Q: The target is a HipA N-terminal subdomain 1 domain-containing protein from Bacteria candidate phyla.

Target sequence: MNTLHYKVIYRNGDKIPVEIANFYRDDNGNFVFEYKEQPKYEFPGFDASIKKYKNDHLWEQISFRVPNNIRNQFPNVPPEELLKETGGKLVTDHFEFQFVESV

Starting binder: MKEYYKKLVIELYKNYDIDVDEKVVDKYVDYLLKGGNPYDLEKKGILPPELTVIYQIVKQTIKNDQ

Folding the sequences together gives this model.
């Protein structure tokens, strides 16, 4: 199975980008959002007091980061795959999803 | 300031093709600025999940601006 993996990055202008979490699919096909140890920033909707979140479907907080115009261009591609192209960036915050290439 | 964050909410509404109701946006941005958690409103059936997403994003932006 081809497993997706993204680093969740907080990038504010010229400051050094901060990796706050990993977003991936586990061996059972569940989506996992896992904070790094003592993350400097919290991702919207994911309280940092809980280190690891698991779900059998993609969280709205993540799928929302793929704009409708992109989804409409690729209606048969799931939103978590489209993150590779867009980075999940919004003009209203500084979070981005950086795809982790397999070695 | 409240008007800046209202603009951010409206921008996100447009990103998801949601019609803007200025009175509703004003109320919920005020709730965020008072420290309210949008998820609490969703649990009560007051806020639909797609709007909860938007207000959680802006709440986190408010926090980061402080």
């Amino acid at each position: 199975m081809n497993t997706l993996h993204y680093k969740v990055i907080y990038r504010n202008g010229d400051k050094i980008p901060v990796e706050i979490a990993n977003f991936y699919r586990d061996d059972n096909g569940n989506f996992v959002f896992e904070y790094k140890e003592q993350p400097k920033y919290e991702f919207p909707g994911f309280d940092a007091s809980i280190k690891k979140y698991k779900n059998d479907h993609l969280w709205e907080q993540i799928s929302f980061r793929v704009p409708n115009n992109i989804r409409n261009q690729f209606p048969n591609v799931p939103p978590e795959e489209l993150l590779k192209e867009t980075g999940g960036k919004l003009v209203t915050d500084h979070f981005e999803f950086q795809f982790v290439e397999s070695v | 300031m409240k008007e800046y964050y209202k603009k951010l909410v409206i921008e996100l509404y447009k990103n998801y093709d949601i019609d803007v109701d200025e009175k509703v946006v004003d109320k919920y941005v005020d709730y965020l600025l008072k420290g309210g958690n949008p998820y609490d409103l969703e649990k009560k059936g007051i806020l639909p999940p797609e709007l909860t997403v938007i207000y959680q994003i802006v709440k986190q932006t408010i926090k980061n601006d402080q």

A: All structures and binding effects here are computed rather than measured, and may be mistaken.

Q: What does Asn15→Asp/Val53→Leu/Gln56→Pro do to the binder?

A: Computed binding goes down sharply, leaving no reliable placement on the target. In the binder's fourth helix, Val53 and Gln56 originally hydrogen-bond to target Gln61, while Asn15, in the first helix, only grazes the target. Proline may distort the helix, though no swap is tested alone.

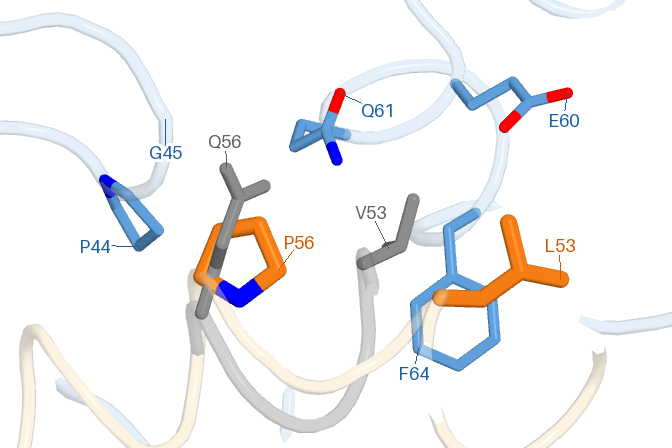
Val53→Leu/Gln56→Pro near target Gln61 and Phe64, with old side chains gray, new ones orange and target residues blue. These views use one predicted model apiece and draw its polar contacts as dashes; the text follows the consensus of the predictions, so the two can differ.

Q: And Leu8→Ile/Ile57→Gly?

A: It is predicted to destabilize the complex severely. Leu8 rests on target Thr92, and Ile57 on target Pro44, Phe64 and Leu90. Glycine offers that hydrophobic patch no side chain, which may explain why no convincing pose remains.

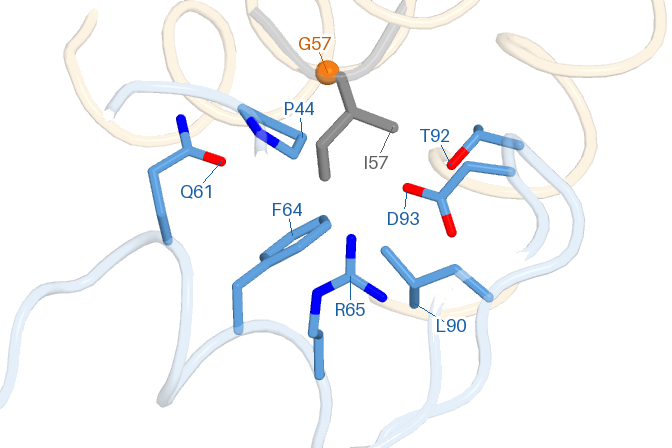
Ile57→Gly near target Pro44, Phe64 and Leu90.

Q: How does Gln56→Ser/Gln60→His fare?

A: Computed binding falls steeply. Serine may be too short for Gln56's hydrogen bond to target Gln61, and histidine replaces a side chain lying against target Glu42 and Pro44. The new arrangement is uncertain.

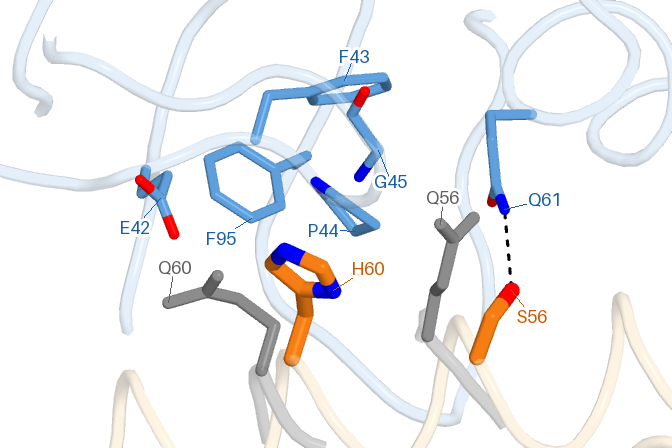
Gln56→Ser/Gln60→His near target Glu42, Pro44 and Gln61.

Q: What about Tyr16→Gly/Gln56→Val?

A: This candidate is predicted to boost binding and becomes the current lead. Position 16 trades packing on target Phe64 for a backbone hydrogen bond to target Asn68. Val56 gives up the bond to target Gln61 and sits against target Pro44, a suitably nonpolar partner. Binder Val53 also loses its bond to Gln61, but binder Gln60 reaches target Phe43, and binder Asn64 bonds to the backbone of target Glu42. The binder seems to settle slightly differently.

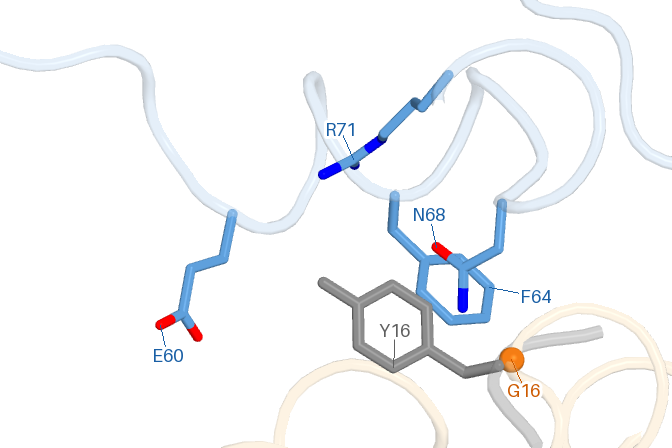
Tyr16→Gly near target Phe64 and Asn68.

Q: Building on that, what does Tyr39→Asn/Val53→Ile/Val56→Leu do?

A: Computed binding goes down. Tyr39, in the third helix, packs on target Gly45, a contact the shorter asparagine loses. Ile53 keeps target Glu60 and Phe64 but loses Gln61, and Leu56 only brushes target Pro44. Larger side chains need not pack better.

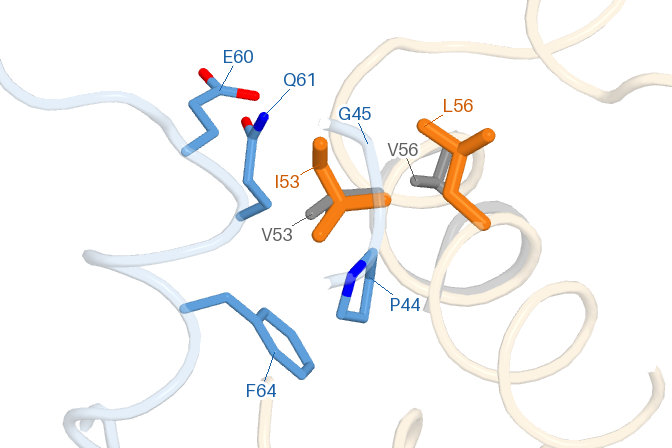
Val53→Ile/Val56→Leu near target Pro44, Gln61 and Phe64.

Q: How about Leu12→His/Asp17→Thr/Val56→Ile?

A: It is predicted to diminish binding greatly, with no dependable pose. Loop residue Asp17 hardly meets target Asn68, and Val56 covers target Pro44. Leu12 nestles against target Phe64, Leu90 and Thr92, a largely nonpolar spot that probably suits histidine poorly.

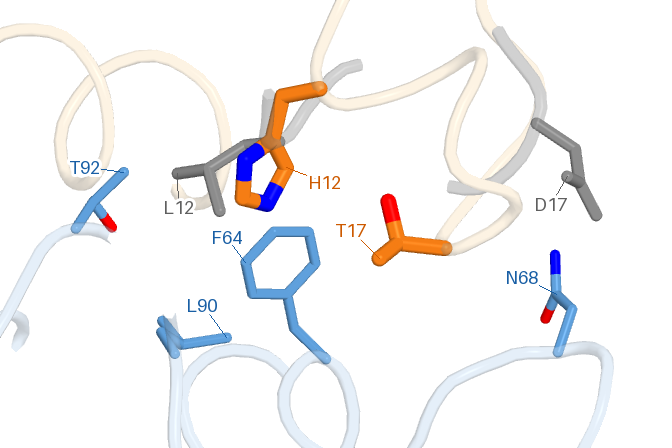
Leu12→His/Asp17→Thr near target Phe64, Asn68 and Leu90.

Q: What follows from Leu12→Ala/Val53→Ile/Gln60→Glu?

A: A large drop in computed binding. Alanine trims away Leu12's packing surface, and isoleucine crowds Val53's place beside target Phe64. Gln60 hydrogen-bonds to the backbone of target Glu42, whereas glutamate lacks the amide donor and could repel that acidic residue.

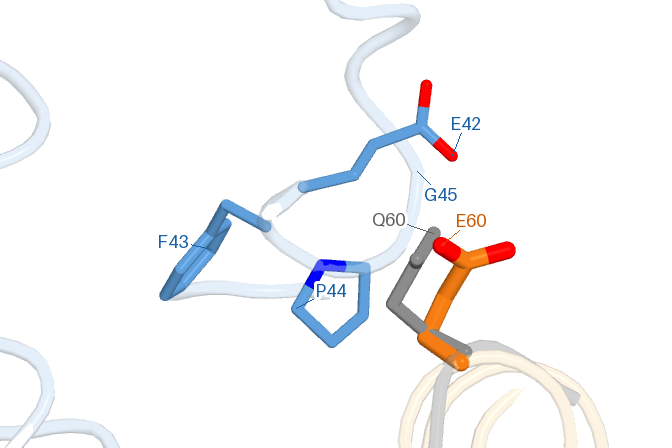
Gln60→Glu near target Glu42, Phe43 and Pro44.

Q: And Leu8→Ala/Asn15→Asp?

A: This is predicted to destabilize the complex badly. Alanine may fall short of target Thr92, which Leu8 reaches, while Asn15 only skims target Phe64, Asn68 and Leu90. Without a credible pose, their effects cannot be separated.

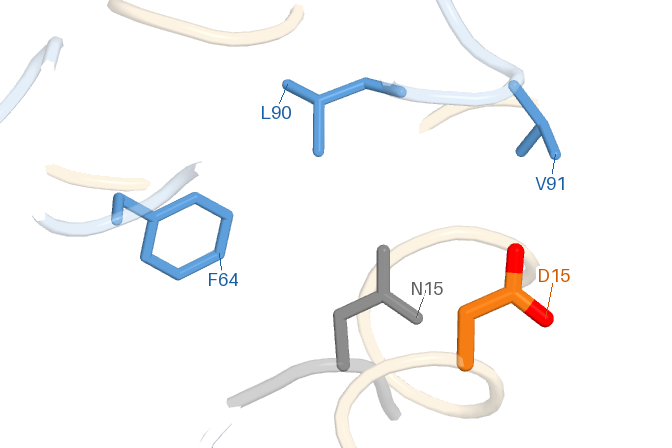
Asn15→Asp, overlaid on the earlier pose, near target Phe64 and Leu90.

Q: What happens with Tyr39→His/Gln60→Arg?

A: Computed binding plunges, and the binder's placement becomes unclear. Arginine might seem a match for target Glu42, but the swaps risk both Gln60's fit along target Glu42 to Pro44 and Tyr39's contact with target Gly45.

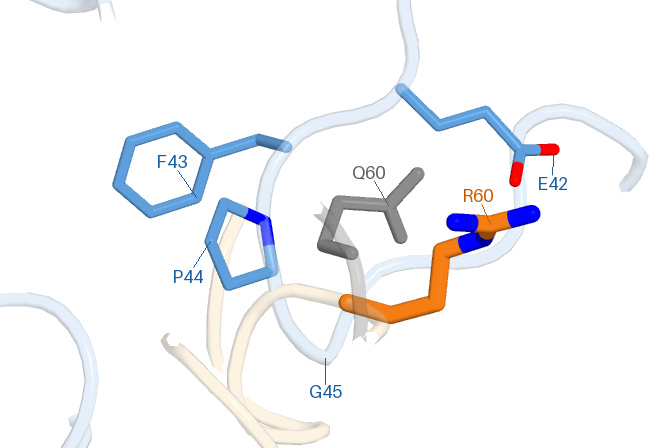
Gln60→Arg, overlaid on the earlier pose, near target Glu42 and Pro44.

Q: What of Leu8→Phe/Leu12→Val/Gln60→Ala?

A: The combination is predicted to diminish binding sharply. Both leucines touching target Thr92 change shape, and alanine cannot reproduce Gln60's side-chain contacts with the target's Glu42 loop. Both helices may lose their footing.

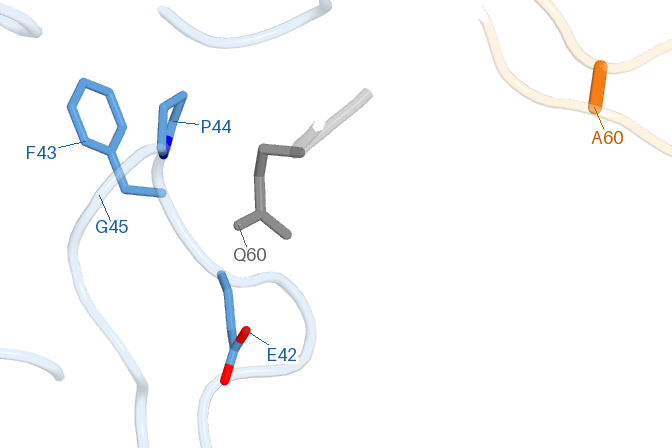
Gln60→Ala, overlaid on the earlier pose, near target Glu42 and Phe43.

Q: How does Glu11→Arg/Pro49→Glu/Gln60→Tyr do?

A: Computed binding goes far down, with no trustworthy pose. Arginine reverses a charge beside target Val91, glutamate puts an acid near target Glu60, and tyrosine replaces the glutamine bonded to target Glu42. The contacts do not reveal which matters most.

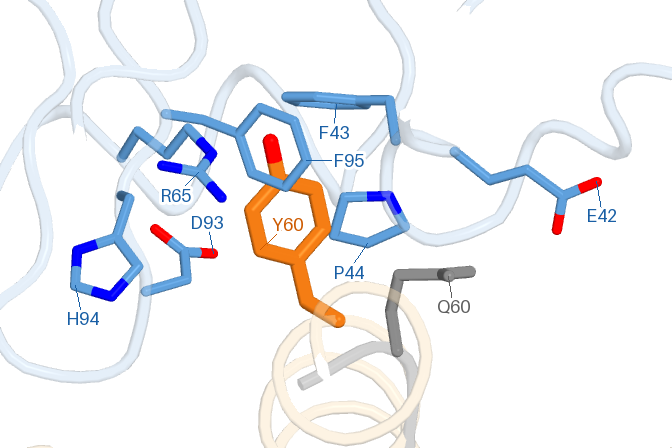
Gln60→Tyr, overlaid on the earlier pose, near target Glu42 and Pro44.

Q: And Val53→Arg/Thr61→Leu?

A: It is predicted to destabilize the complex greatly. Compact Val53 fits against target Glu60, Gln61 and Phe64, where arginine may be too bulky. Thr61 hydrogen-bonds to the backbone of target Thr92, which leucine's side chain cannot do.

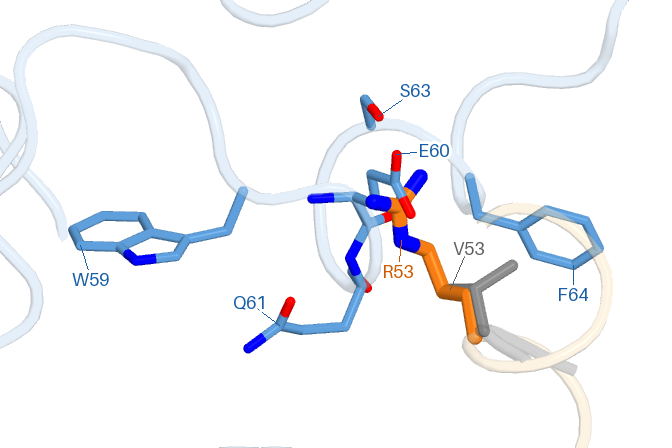
Val53→Arg, overlaid on the earlier pose, near target Glu60, Gln61 and Phe64.

Q: What does Asp17→Glu/Asn64→Asp do?

A: Computed binding drops heavily. Asp17's contact with target Asn68 is marginal, but binder Asn64 bonds to the backbone of target Glu42. Aspartate lacks that donor and adds negative charge near an acid, a plausible reason no stable placement emerges.

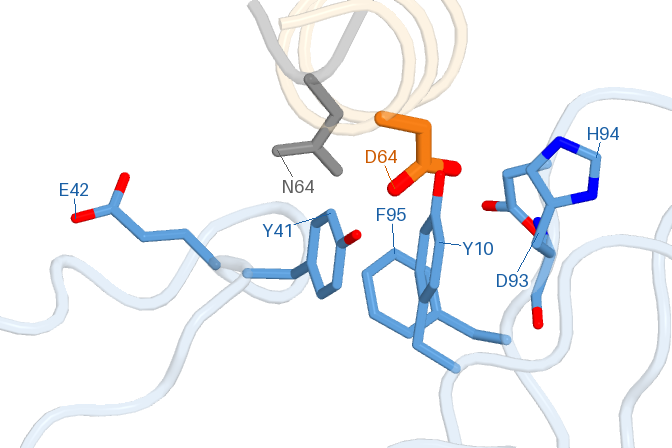
Asn64→Asp, overlaid on the earlier pose, near target Tyr41 and Glu42.

Q: What about Asp17→Asn/Val53→His/Ile54→Leu?

A: These swaps are predicted to diminish binding severely. Besides neutralizing Asp17, they reshape Val53 and Ile54, which both lean on target Phe64. The fit around that ring may be disturbed, though the new pose is unresolved.

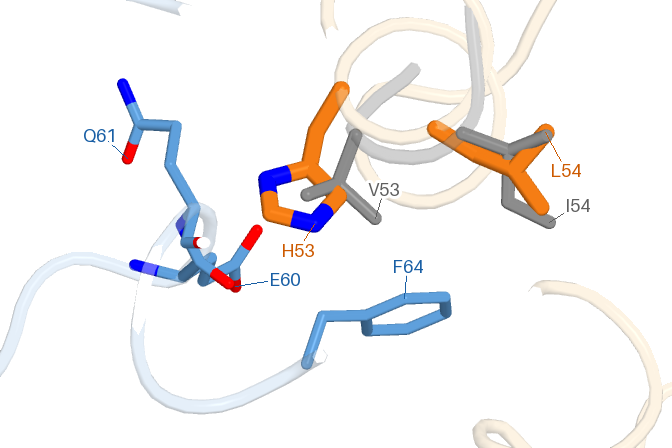
Val53→His/Ile54→Leu near target Glu60, Gln61 and Phe64.

Q: How does Leu12→Phe/Val53→Gly/Ile57→Leu fare?

A: Computed binding goes down steeply, leaving no clear pose. All the replaced residues pack on target Phe64. The new ones add no polar groups, which suggests that shape matters here as well as hydrophobicity.

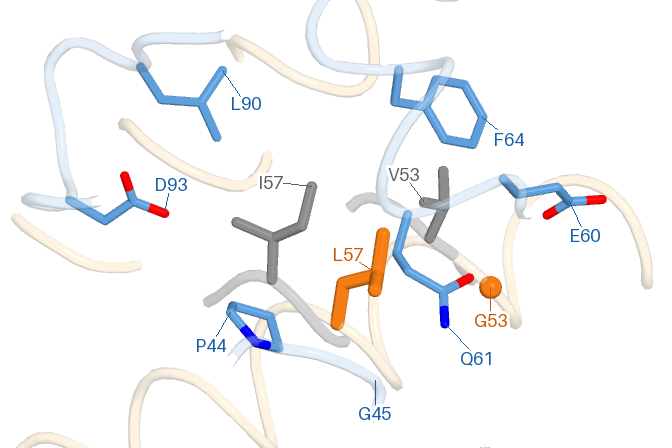
Val53→Gly/Ile57→Leu near target Pro44, Phe64 and Leu90.

Q: And Leu8→Trp/Leu12→Ser?

A: The pair is predicted to destabilize the complex considerably. Tryptophan may crowd target Thr92, while small, polar serine probably cannot cover target Phe64 and Leu90 as Leu12 does.

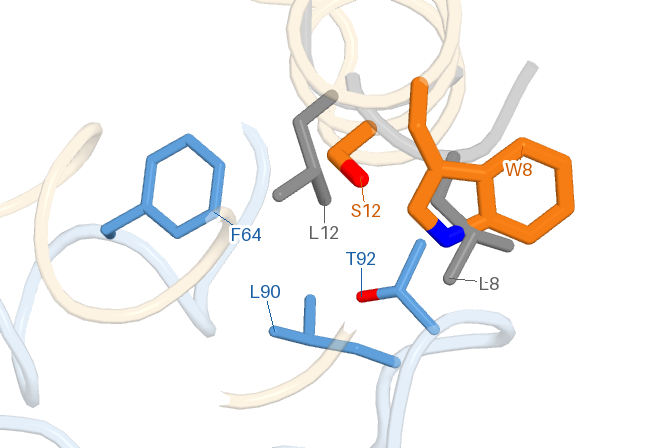
Leu8→Trp/Leu12→Ser near target Phe64, Leu90 and Thr92.

Q: What happens with Glu11→Gln/Asn15→Asp?

A: Computed binding goes up, making this the current lead. Gln11 keeps the contact with target Val91, perhaps more comfortably without a charge. Asp15 packs on target Phe64, which asparagine only grazed. Aspartate also appeared in earlier candidates that fell, so its effect may depend on the accompanying swaps.

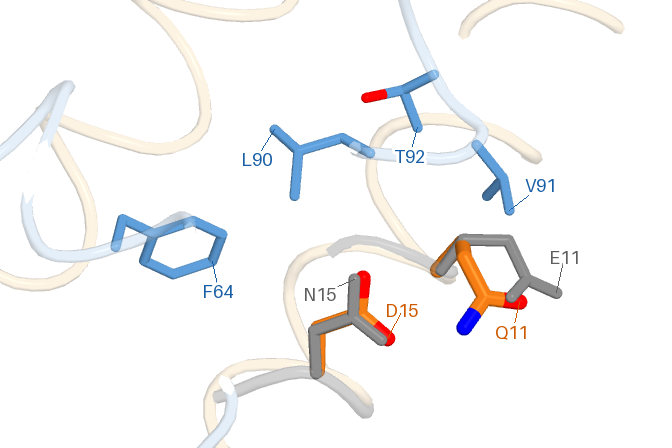
Glu11→Gln/Asn15→Asp near target Phe64 and Val91.

Q: From there, what does Leu8→Lys/Lys59→Tyr/Gln60→Trp do?

A: It is predicted to stabilize the complex and takes over as the current lead. Lys8 still packs on target Thr92 and adds a hydrogen bond to its backbone, although binder Thr61 loses its own. Trp60 hydrogen-bonds to target Glu42 and extends glutamine's packing along Glu42, Phe43 and Pro44 to Gly45. Its broad ring and NH donor seem to suit this loop. Position 59 makes no lasting contact before or after, and no swap can be credited alone.

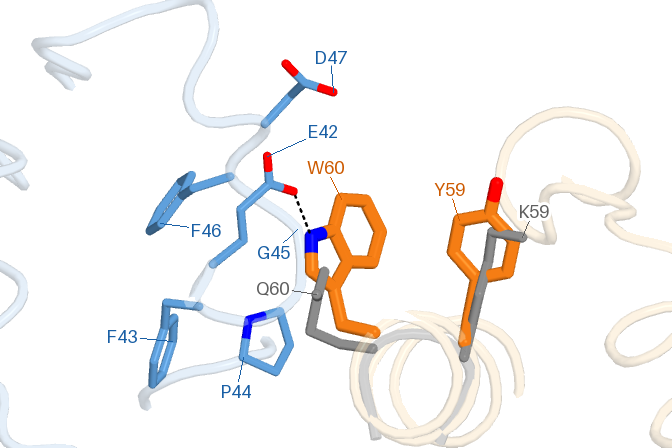
Lys59→Tyr/Gln60→Trp near target Glu42, Phe43, Pro44 and Gly45.

Q: What about Gly16→Tyr/Ile54→Met?

A: Computed binding goes down sharply. Tyr16 packs on target Phe64 and bonds to its backbone, where glycine scarcely touched, and Met54 keeps isoleucine's contact with that ring. However, binder Leu12 loses target Leu90, Asp15 loses Phe64, and Asp17 loses a hydrogen bond to target Asn68. The added bulk may displace the first helix.

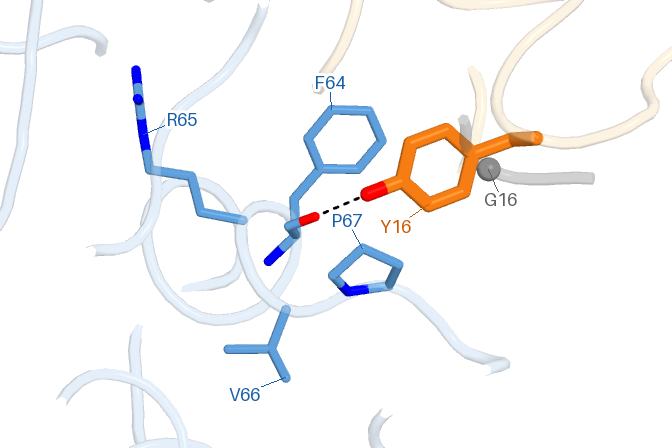
Gly16→Tyr near target Phe64, Arg65 and Pro67.

Q: Which design is best overall?

A: The one carrying Leu8→Lys/Glu11→Gln/Asn15→Asp/Tyr16→Gly/Gln56→Val/Lys59→Tyr/Gln60→Trp. Its computed binding is far above the starting binder's, and its interface is predicted with confidence.

Its sequence: MKEYYKKKVIQLYKDGDIDVDEKVVDKYVDYLLKGGNPYDLEKKGILPPELTVIYVIVYWTIKNDQ

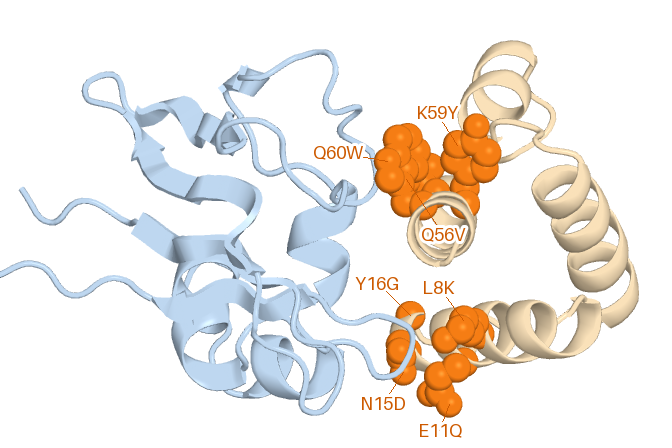
The whole final complex, with the target pale blue, the binder pale orange and side chains differing from the start as orange spheres.

Q: What does this target want from a binder?

A: The predictions favor a closely fitted hydrophobic center: binder Leu12, Val53, Ile54 and Ile57 around target Phe64, with Leu12 and Ile57 also covering Leu90, and compact Val56 on target Pro44.

Along the target's Glu42 loop, they favor a broad ring with a hydrogen-bond donor at binder position 60, Tyr39 against Gly45, Lys63 in a salt bridge with Glu42, and Asn64 bonded to its backbone. On the other side, binder Lys8 bonds to target Thr92, neutral Gln11 lies on Val91, Asp15 touches Phe64 and Asp17 bonds to Asn68, with small Gly16 apparently leaving them room.

They disfavor resizing the central hydrophobic residues or making them polar, putting proline or glycine in the fourth helix, adding acids near target Glu42, and restoring bulk at binder position 16. Because every candidate combines swaps, each preference remains an inference.